Engineer: The most distinctive residue of this site is an arginine on the target, a positive charge beside both acidic and aromatic neighbours. The target is a Calx-beta domain-containing protein from a marine sediment metagenome, and the binder is a nanobody, numbered straight along its chain.

Target sequence: MSQTSTEGREVRDVASVPMGLKVAKYTINGGKTRNGDNLFLSDTTVILDGPPLIAGDLILNVVTDCEEVFGDADSGDNTTLNIRFNDGSTQTDIVAATSIGGAPYSTVSRVLSIQDFATAGDWLKLTLPTRVEVVVGNDQNIDDGLMHVYVFYVSPKG

Starting nanobody: QVQLVESGGGLVQAGGSLRLSCAASGRFKTIFVMGWFRQAPGKEREFVAAIHRGGRKRYYADSVKGRFTISRDNAKNTVYLQMNSLKPEDTAVYYCAAAGNKTQSTSRENPTLYWGQGTQVTVSS

Co-folded model of the target and the binder:
Amino acid sequence: MSQTSTEGREVRDVASVPMGLKVAKYTINGGKTRNGDNLFLSDTTVILDGPPLIAGDLILNVVTDCEEVFGDADSGDNTTLNIRFNDGSTQTDIVAATSIGGAPYSTVSRVLSIQDFATAGDWLKLTLPTRVEVVVGNDQNIDDGLMHVYVFYVSPKG
Amino acid sequence: QVQLVESGGGLVQAGGSLRLSCAASGRFKTIFVMGWFRQAPGKEREFVAAIHRGGRKRYYADSVKGRFTISRDNAKNTVYLQMNSLKPEDTAVYYCAAAGNKTQSTSRENPTLYWGQGTQVTVSS
Repeated sequence: MSQTSTEGREVRDVASVPMGLKVAKYTINGGKTRNGDNLFLSDTTVILDGPPLIAGDLILNVVTDCEEVFGDADSGDNTTLNIRFNDGSTQTDIVAATSIGGAPYSTVSRVLSIQDFATAGDWLKLTLPTRVEVVVGNDQNIDDGLMHVYVFYVSPKG
Repeated sequence: QVQLVESGGGLVQAGGSLRLSCAASGRFKTIFVMGWFRQAPGKEREFVAAIHRGGRKRYYADSVKGRFTISRDNAKNTVYLQMNSLKPEDTAVYYCAAAGNKTQSTSRENPTLYWGQGTQVTVSS
């Protein structure tokens, strides 16, 4: 059964001139759908809706903005979320698998500068079409939370 | 209002140097990335260099790597582009760009992209 995010947002507030500096917005809405279904199921991977990232894109910064704290189906809040870039061959963490009971999921907060990707000090220049995705740990379904992920990048194709 | 103001453009002979400045003013909450783009006559705008908010990471297009250096003065919200060993193909209008939040009311607003008006750099042979 395929699964979609209830609310993905492309964020683009740009001047009318084509340009290579861009911001992509991806949204993790851990709440239930109108039908009461969870979108972030235990032991699954959810591809976030948002602007496509393509080969040649240079990732300059990532910001996470937890707007509503996350929760899962039990009171333990032990389920992990791993937010990552995935190009089908290589996965590069934005947030390593981390319990929703901890930062950055457990308080209304913003992490302003995520730029040390899988290899310390290296630039992340994409070599393949790349998705932003969330891996839900093998524990409980996510049933609450709201986070925005802003990816700042340069595209060679403006 | 947030404004980006470029300066330092001009005419220079091949092999020479110029230093561009871009000052960001107005009501900023946060600037996440600043950088330089350029557009030569009849060509698409292209990326030149960028620097992230902390100043440690710098990015360069292959065509300028080794010749241009981007730097930032966080106290002045100003980014610089030192252009050395200039070539006629570097002739272009150079634009400063930034991504950030323009308001102090909340940190939740979506980031906005800002562009300067451009400064002409002409490299004669």

Analyst: That arginine is Arg110 of the target. Asp65 and Glu67 lie to one side, Phe152 and Tyr150 to another. All structures and outcomes here come from computed interface scores; none is an experimental measurement.

Engineer: The first step pairs Asn101Ser with Arg108Tyr, both in the binder's CDR3. Asn101 hydrogen-bonds to the target's Arg110. Arg108 forms a salt bridge with Asp65, bonds to the backbone of Cys66 and packs against Glu67, though it also sits near Arg110. Describe the predicted binding consequence.

Analyst: Decline, and a large one. The model finds no reliable placement for the variant. Tyrosine cannot replace arginine's charge opposite Asp65, which may contribute, but the pair leaves the two effects unseparated. The starting design remains the parent.

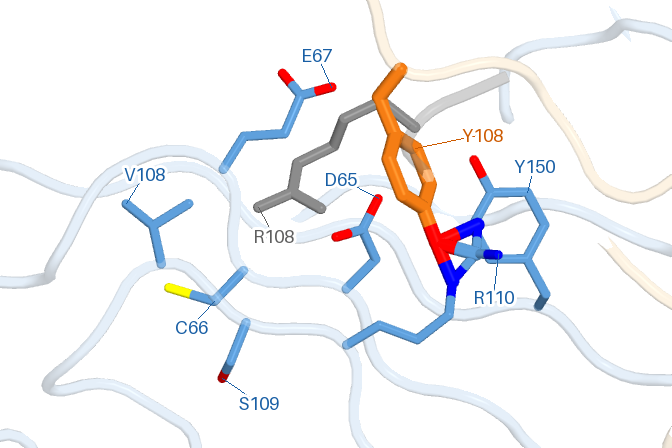
Close-up of Arg108Tyr, with the old side chain gray, the new one orange and target residues, including Asp65, Glu67 and Arg110, blue. Throughout, dashed lines are the polar contacts of just the one model drawn; the text follows the consensus of the predictions, so the two can differ.

Engineer: Next is Ala99Tyr, also in CDR3. Ala99 is a small residue resting on the target's Phe152. Does the substitution cost us anything in predicted binding?

Analyst: Yes, much of the predicted binding is lost, and no trustworthy pose emerges. Tyrosine is far bulkier than alanine, so a lack of room is a plausible reason. The parent is unchanged.

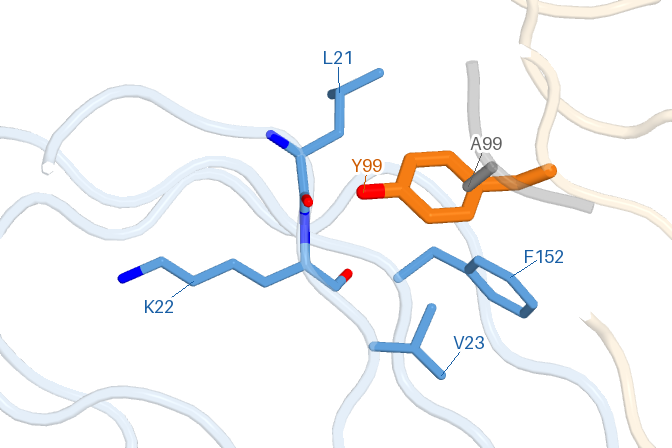
Close-up of Ala99Tyr near target residues Leu21, Val23 and Phe152.

Engineer: Now Pro111Val in CDR3. Pro111 packs against the target's Val23, Tyr150 and Phe152. Statement: this substitution would impair recognition of the target. True?

Analyst: True, recognition is predicted to be heavily impaired, with no dependable pose. Valine is also nonpolar, so greasiness alone doesn't explain the result. Losing proline's rigid ring may matter. The parent stays.

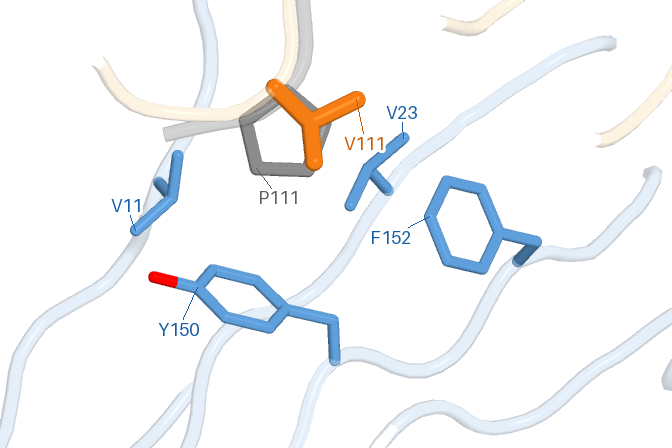
Close-up of Pro111Val, laid onto the earlier design's pose, with target residues Val23, Tyr150 and Phe152.

Engineer: Pro111Ile puts a larger nonpolar side chain at the same place, against the same three target residues. Is it deleterious to predicted binding?

Analyst: Yes, strongly deleterious, and again the model cannot settle the complex. Extra nonpolar bulk does not make up for the missing proline, which fits the rigidity inference without proving it. The parent still stands.

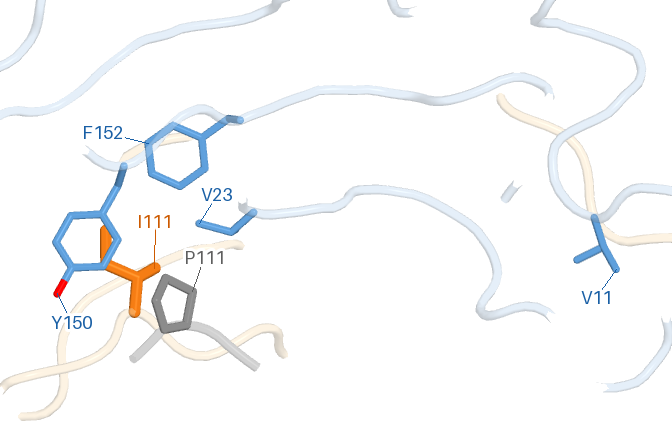
Close-up of Pro111Ile with target residues Val23, Tyr150 and Phe152.

Engineer: Phe32Tyr moves to CDR1. Phe32 packs against the target's Val63, Leu112 and Phe152. What is the predicted consequence?

Analyst: Improvement. Tyr32 keeps all three packing contacts and adds a hydrogen bond to the target's Arg110, while its backbone bonds to Asn61. The likely gain is a polar hydroxyl on a ring that still suits the greasy surface. This variant becomes the parent.

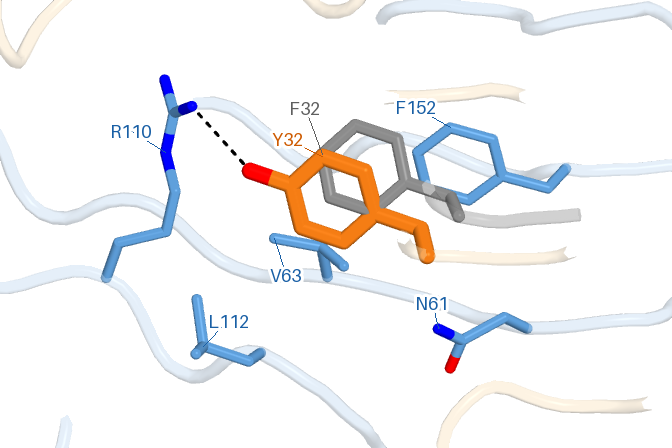
Close-up of Phe32Tyr with target residues Asn61, Val63, Arg110, Leu112 and Phe152.

Engineer: From that parent, Tyr32Arg comes together with Pro111Asp. Tyr32 has the contacts just described, and Pro111 now packs against the target's Tyr150 and Phe152. Does the pair cost us predicted binding?

Analyst: Yes, a great deal, and the modelled complex has no reliable pose. Arg32 would bring a positive charge towards the target's Arg110, and Asp111 a charge to an aromatic patch. Either could hurt; the pair cannot say which does. The Tyr32 parent is kept.

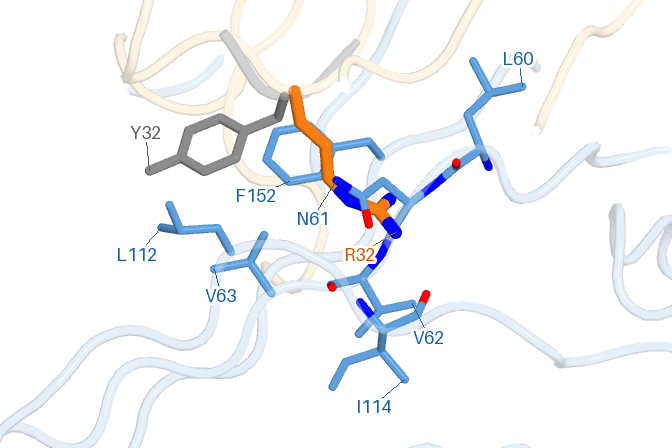
Close-up of Tyr32Arg, laid onto the earlier design's pose, with target residues Asn61, Val63, Leu112 and Phe152.

Engineer: His52Lys in CDR2 is joined by Thr112Tyr in CDR3. His52 packs against the target's Asn61 and Gln115; Thr112 has no steady target contact. Statement: the pair would impair recognition. True?

Analyst: True, the predicted impairment is large and no pose is dependable. The earlier contacts don't explain it. Tyrosine's bulk at 112 is one possibility, but lysine's share is unknown. The parent doesn't change.

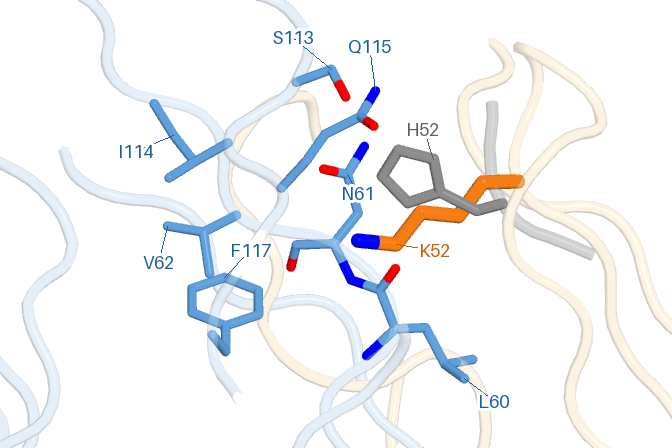
Close-up of His52Lys, laid onto the earlier design's pose, with target residues Asn61, Ile114 and Gln115.

Engineer: Pro111Leu returns to the CDR3 proline that packs against the target's Tyr150 and Phe152. Is it deleterious in the predictions?

Analyst: Yes, severely, with no convincing pose. Leucine is nonpolar too, so the result again suggests that proline offers something beyond greasiness, perhaps its stiffness. The parent holds.

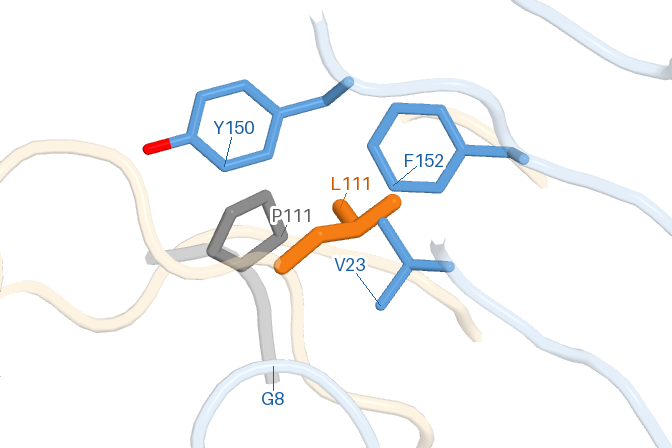
Close-up of Pro111Leu, laid onto the earlier design's pose, with target residues Val23, Tyr150 and Phe152.

Engineer: Tyr59Met is in CDR2, where Tyr59 packs against the target's Leu58 and Trp123. A verdict on the predicted consequence?

Analyst: None. Met59 packs against Leu58, Leu60 and Trp123, so one nonpolar surface probably stands in for another. With no predicted advantage, it isn't carried forward, and Tyr59 stays.

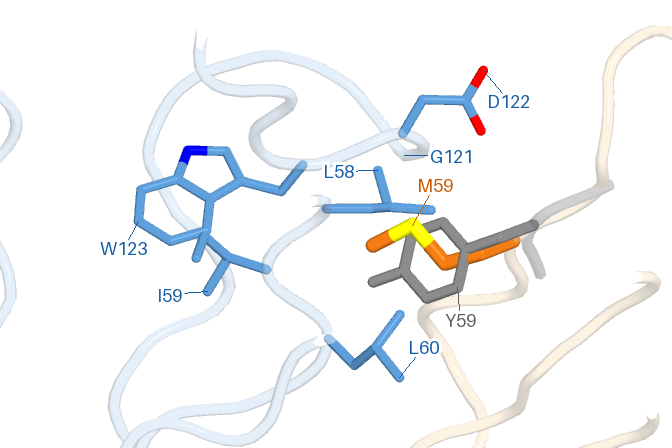
Close-up of Tyr59Met with target residues Leu58, Leu60 and Trp123.

Engineer: His52Arg and Arg108His come together. His52 packs against the target's Asn61 and Gln115. Arg108 pairs with Asp65 and packs against Glu67, close to the like-charged Arg110. Does this cost us predicted binding?

Analyst: No, the pair is predicted to gain binding. Arg52 forms a salt bridge with the target's Asp116 and bonds to the backbone of Leu60. His108 still hydrogen-bonds to Asp65, and its backbone bonds to Arg110. Opposite charges at 52 and less like-charge repulsion at 108 may both help, but their shares are unresolved. This is the new parent.

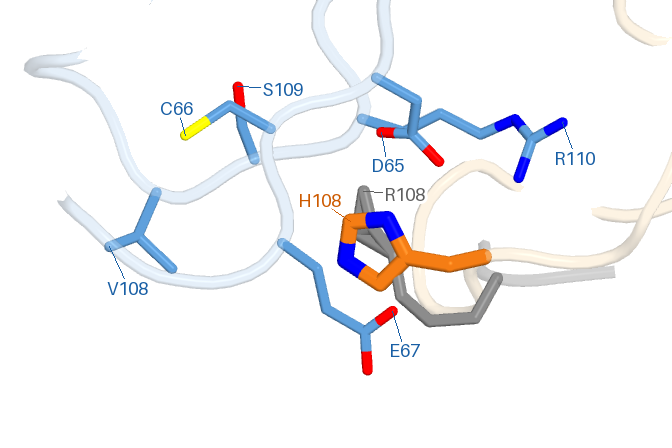
Close-up of Arg108His with target residues Asp65, Glu67 and Arg110.

Engineer: Ala99Tyr is tried again on this parent, where Ala99 still packs against the target's Phe152. Statement: it would impair recognition. True?

Analyst: True, and the predicted impairment is again large, without a reliable pose. The changes at 32, 52 and 108 have not made tyrosine acceptable here, which is consistent with a tight fit. The parent remains.

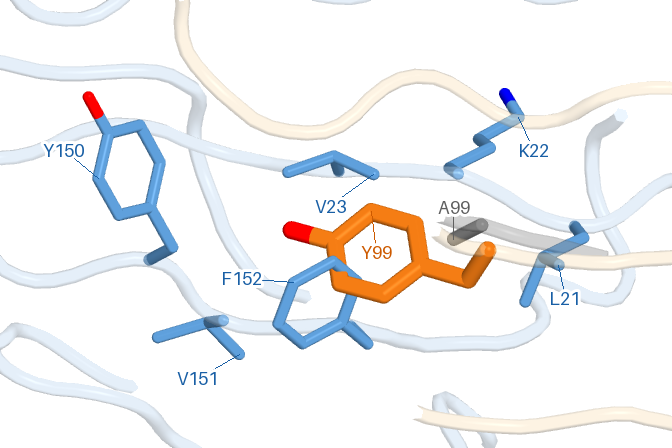
Close-up of Ala99Tyr, laid onto the earlier design's pose, with target residues Leu21, Val23, Tyr150 and Phe152.

Engineer: Tyr32Ile joins Leu113Tyr. Tyr32 packs against the target's Val63, Leu112 and Phe152, with a backbone bond to Asn61; Leu113, in CDR3, packs against Leu21 and Val23. Is the pair deleterious to predicted binding?

Analyst: Yes, highly deleterious, and no pose can be trusted. Isoleucine lacks tyrosine's ring and hydroxyl, while Tyr113 brings more bulk and polarity. Neither change is isolated. The parent is retained.

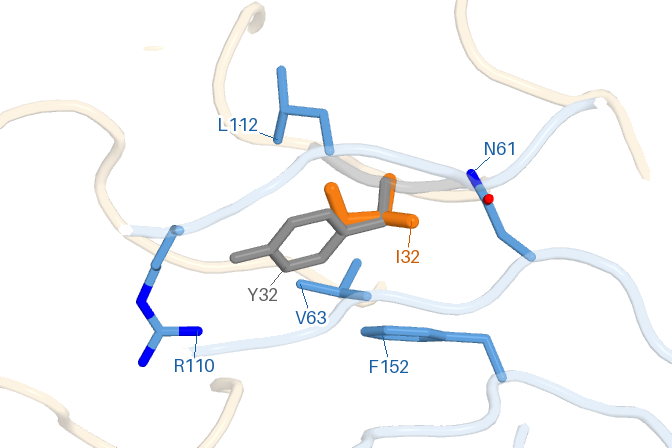
Close-up of Tyr32Ile with target residues Asn61, Val63, Arg110, Leu112 and Phe152.

Engineer: Val33Arg in CDR1 is paired with Tyr59His in CDR2. Val33 packs against the target's Leu21, Leu60 and Phe152; Tyr59 against Leu58 and Trp123. A verdict on the prediction?

Analyst: Decline, a large one, with no settled pose. A charged arginine is a poor match for Val33's nonpolar surroundings, a likely contributor, though histidine's part is untested. The parent is unchanged.

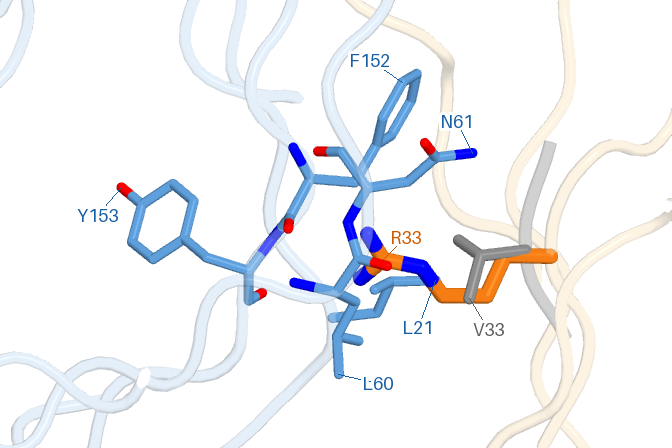
Close-up of Val33Arg, laid onto the earlier design's pose, with target residues Leu21, Leu60 and Phe152.

Engineer: Arg52His is combined with Leu113Phe. Arg52 has its salt bridge to the target's Asp116 and its bond to Leu60's backbone; Leu113 packs against Leu21 and Val23. Does the pair cost us predicted binding?

Analyst: Yes, some predicted binding is lost. His52 keeps only packing against Ile114, while Phe113 retains its contacts and adds Lys22. The lost salt bridge is a plausible reason, but contacts from the binder's Phe37, Ala97 and Asn110 weaken too. The parent stays.

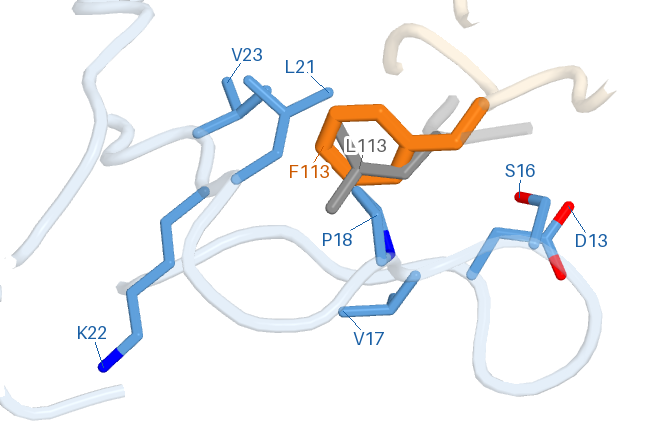
Close-up of Leu113Phe with target residues Leu21, Lys22 and Val23.

Engineer: Arg53Pro is in CDR2. Arg53 makes only marginal contact with the target's Asn61 and Ile114. Statement: the substitution would impair recognition. True?

Analyst: Not true; recognition is predicted to improve. Yet Pro53 only grazes Asn61, and neighbouring Arg52 loses its bond to Leu60's backbone. The contacts don't explain the gain. The variant becomes the parent.

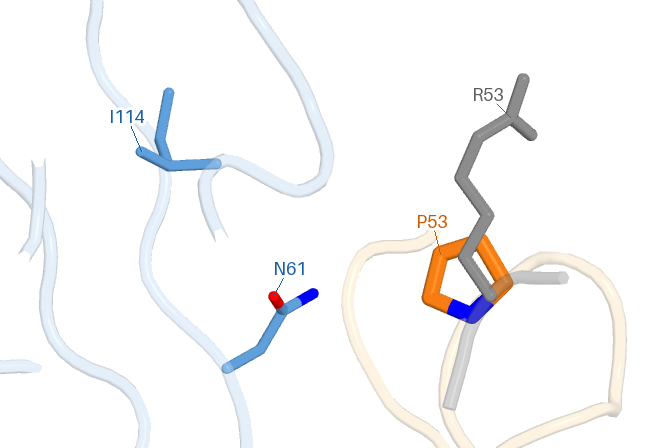
Close-up of Arg53Pro with target residues Asn61 and Ile114.

Engineer: Which design finishes best overall?

Analyst: This latest parent, carrying Phe32Tyr, His52Arg, Arg53Pro and Arg108His. It is predicted to be far better than the starting nanobody, with a confidently modelled interface.

Final nanobody: QVQLVESGGGLVQAGGSLRLSCAASGRFKTIYVMGWFRQAPGKEREFVAAIRPGGRKRYYADSVKGRFTISRDNAKNTVYLQMNSLKPEDTAVYYCAAAGNKTQSTSHENPTLYWGQGTQVTVSS

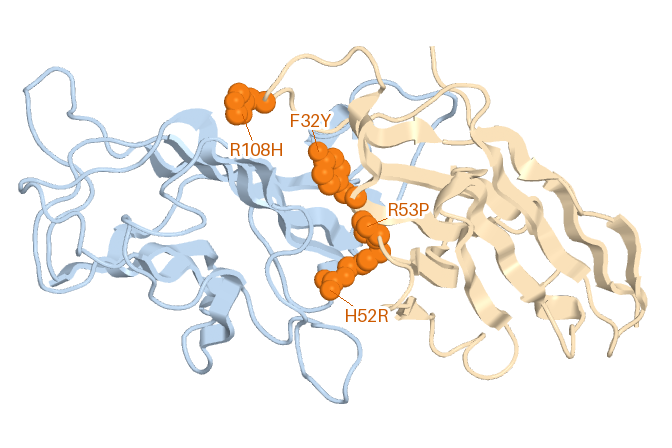
The whole final complex, target pale blue and binder pale orange, with side chains that differ from the start as orange spheres.

Engineer: What does this target want from a binder?

Analyst: The predictions favor a greasy core with polar contacts around it. At 32, they favor tyrosine, which packs against Val63, Leu112 and Phe152 and reaches Arg110; arginine and isoleucine fare badly there, but only in pairs. At 99, keep a small side chain, since tyrosine fails twice on its own. At 111, keep proline: valine, isoleucine and leucine each fail alone.

Around that core, arginine at 52 can face Asp116 and histidine at 108 can face Asp65, though their gain is shared. Position 59 accepts tyrosine or methionine against Leu58 and Trp123. Nonpolar side chains at 33 and 113 suit their greasy neighbours, but the replacements there were tested only in pairs. Proline at 53 is favored for reasons the contacts leave open. Above all, the predictions advise against bulk at 99 and replacing the proline at 111, and, less certainly, against placing a positive charge at 32 or 33.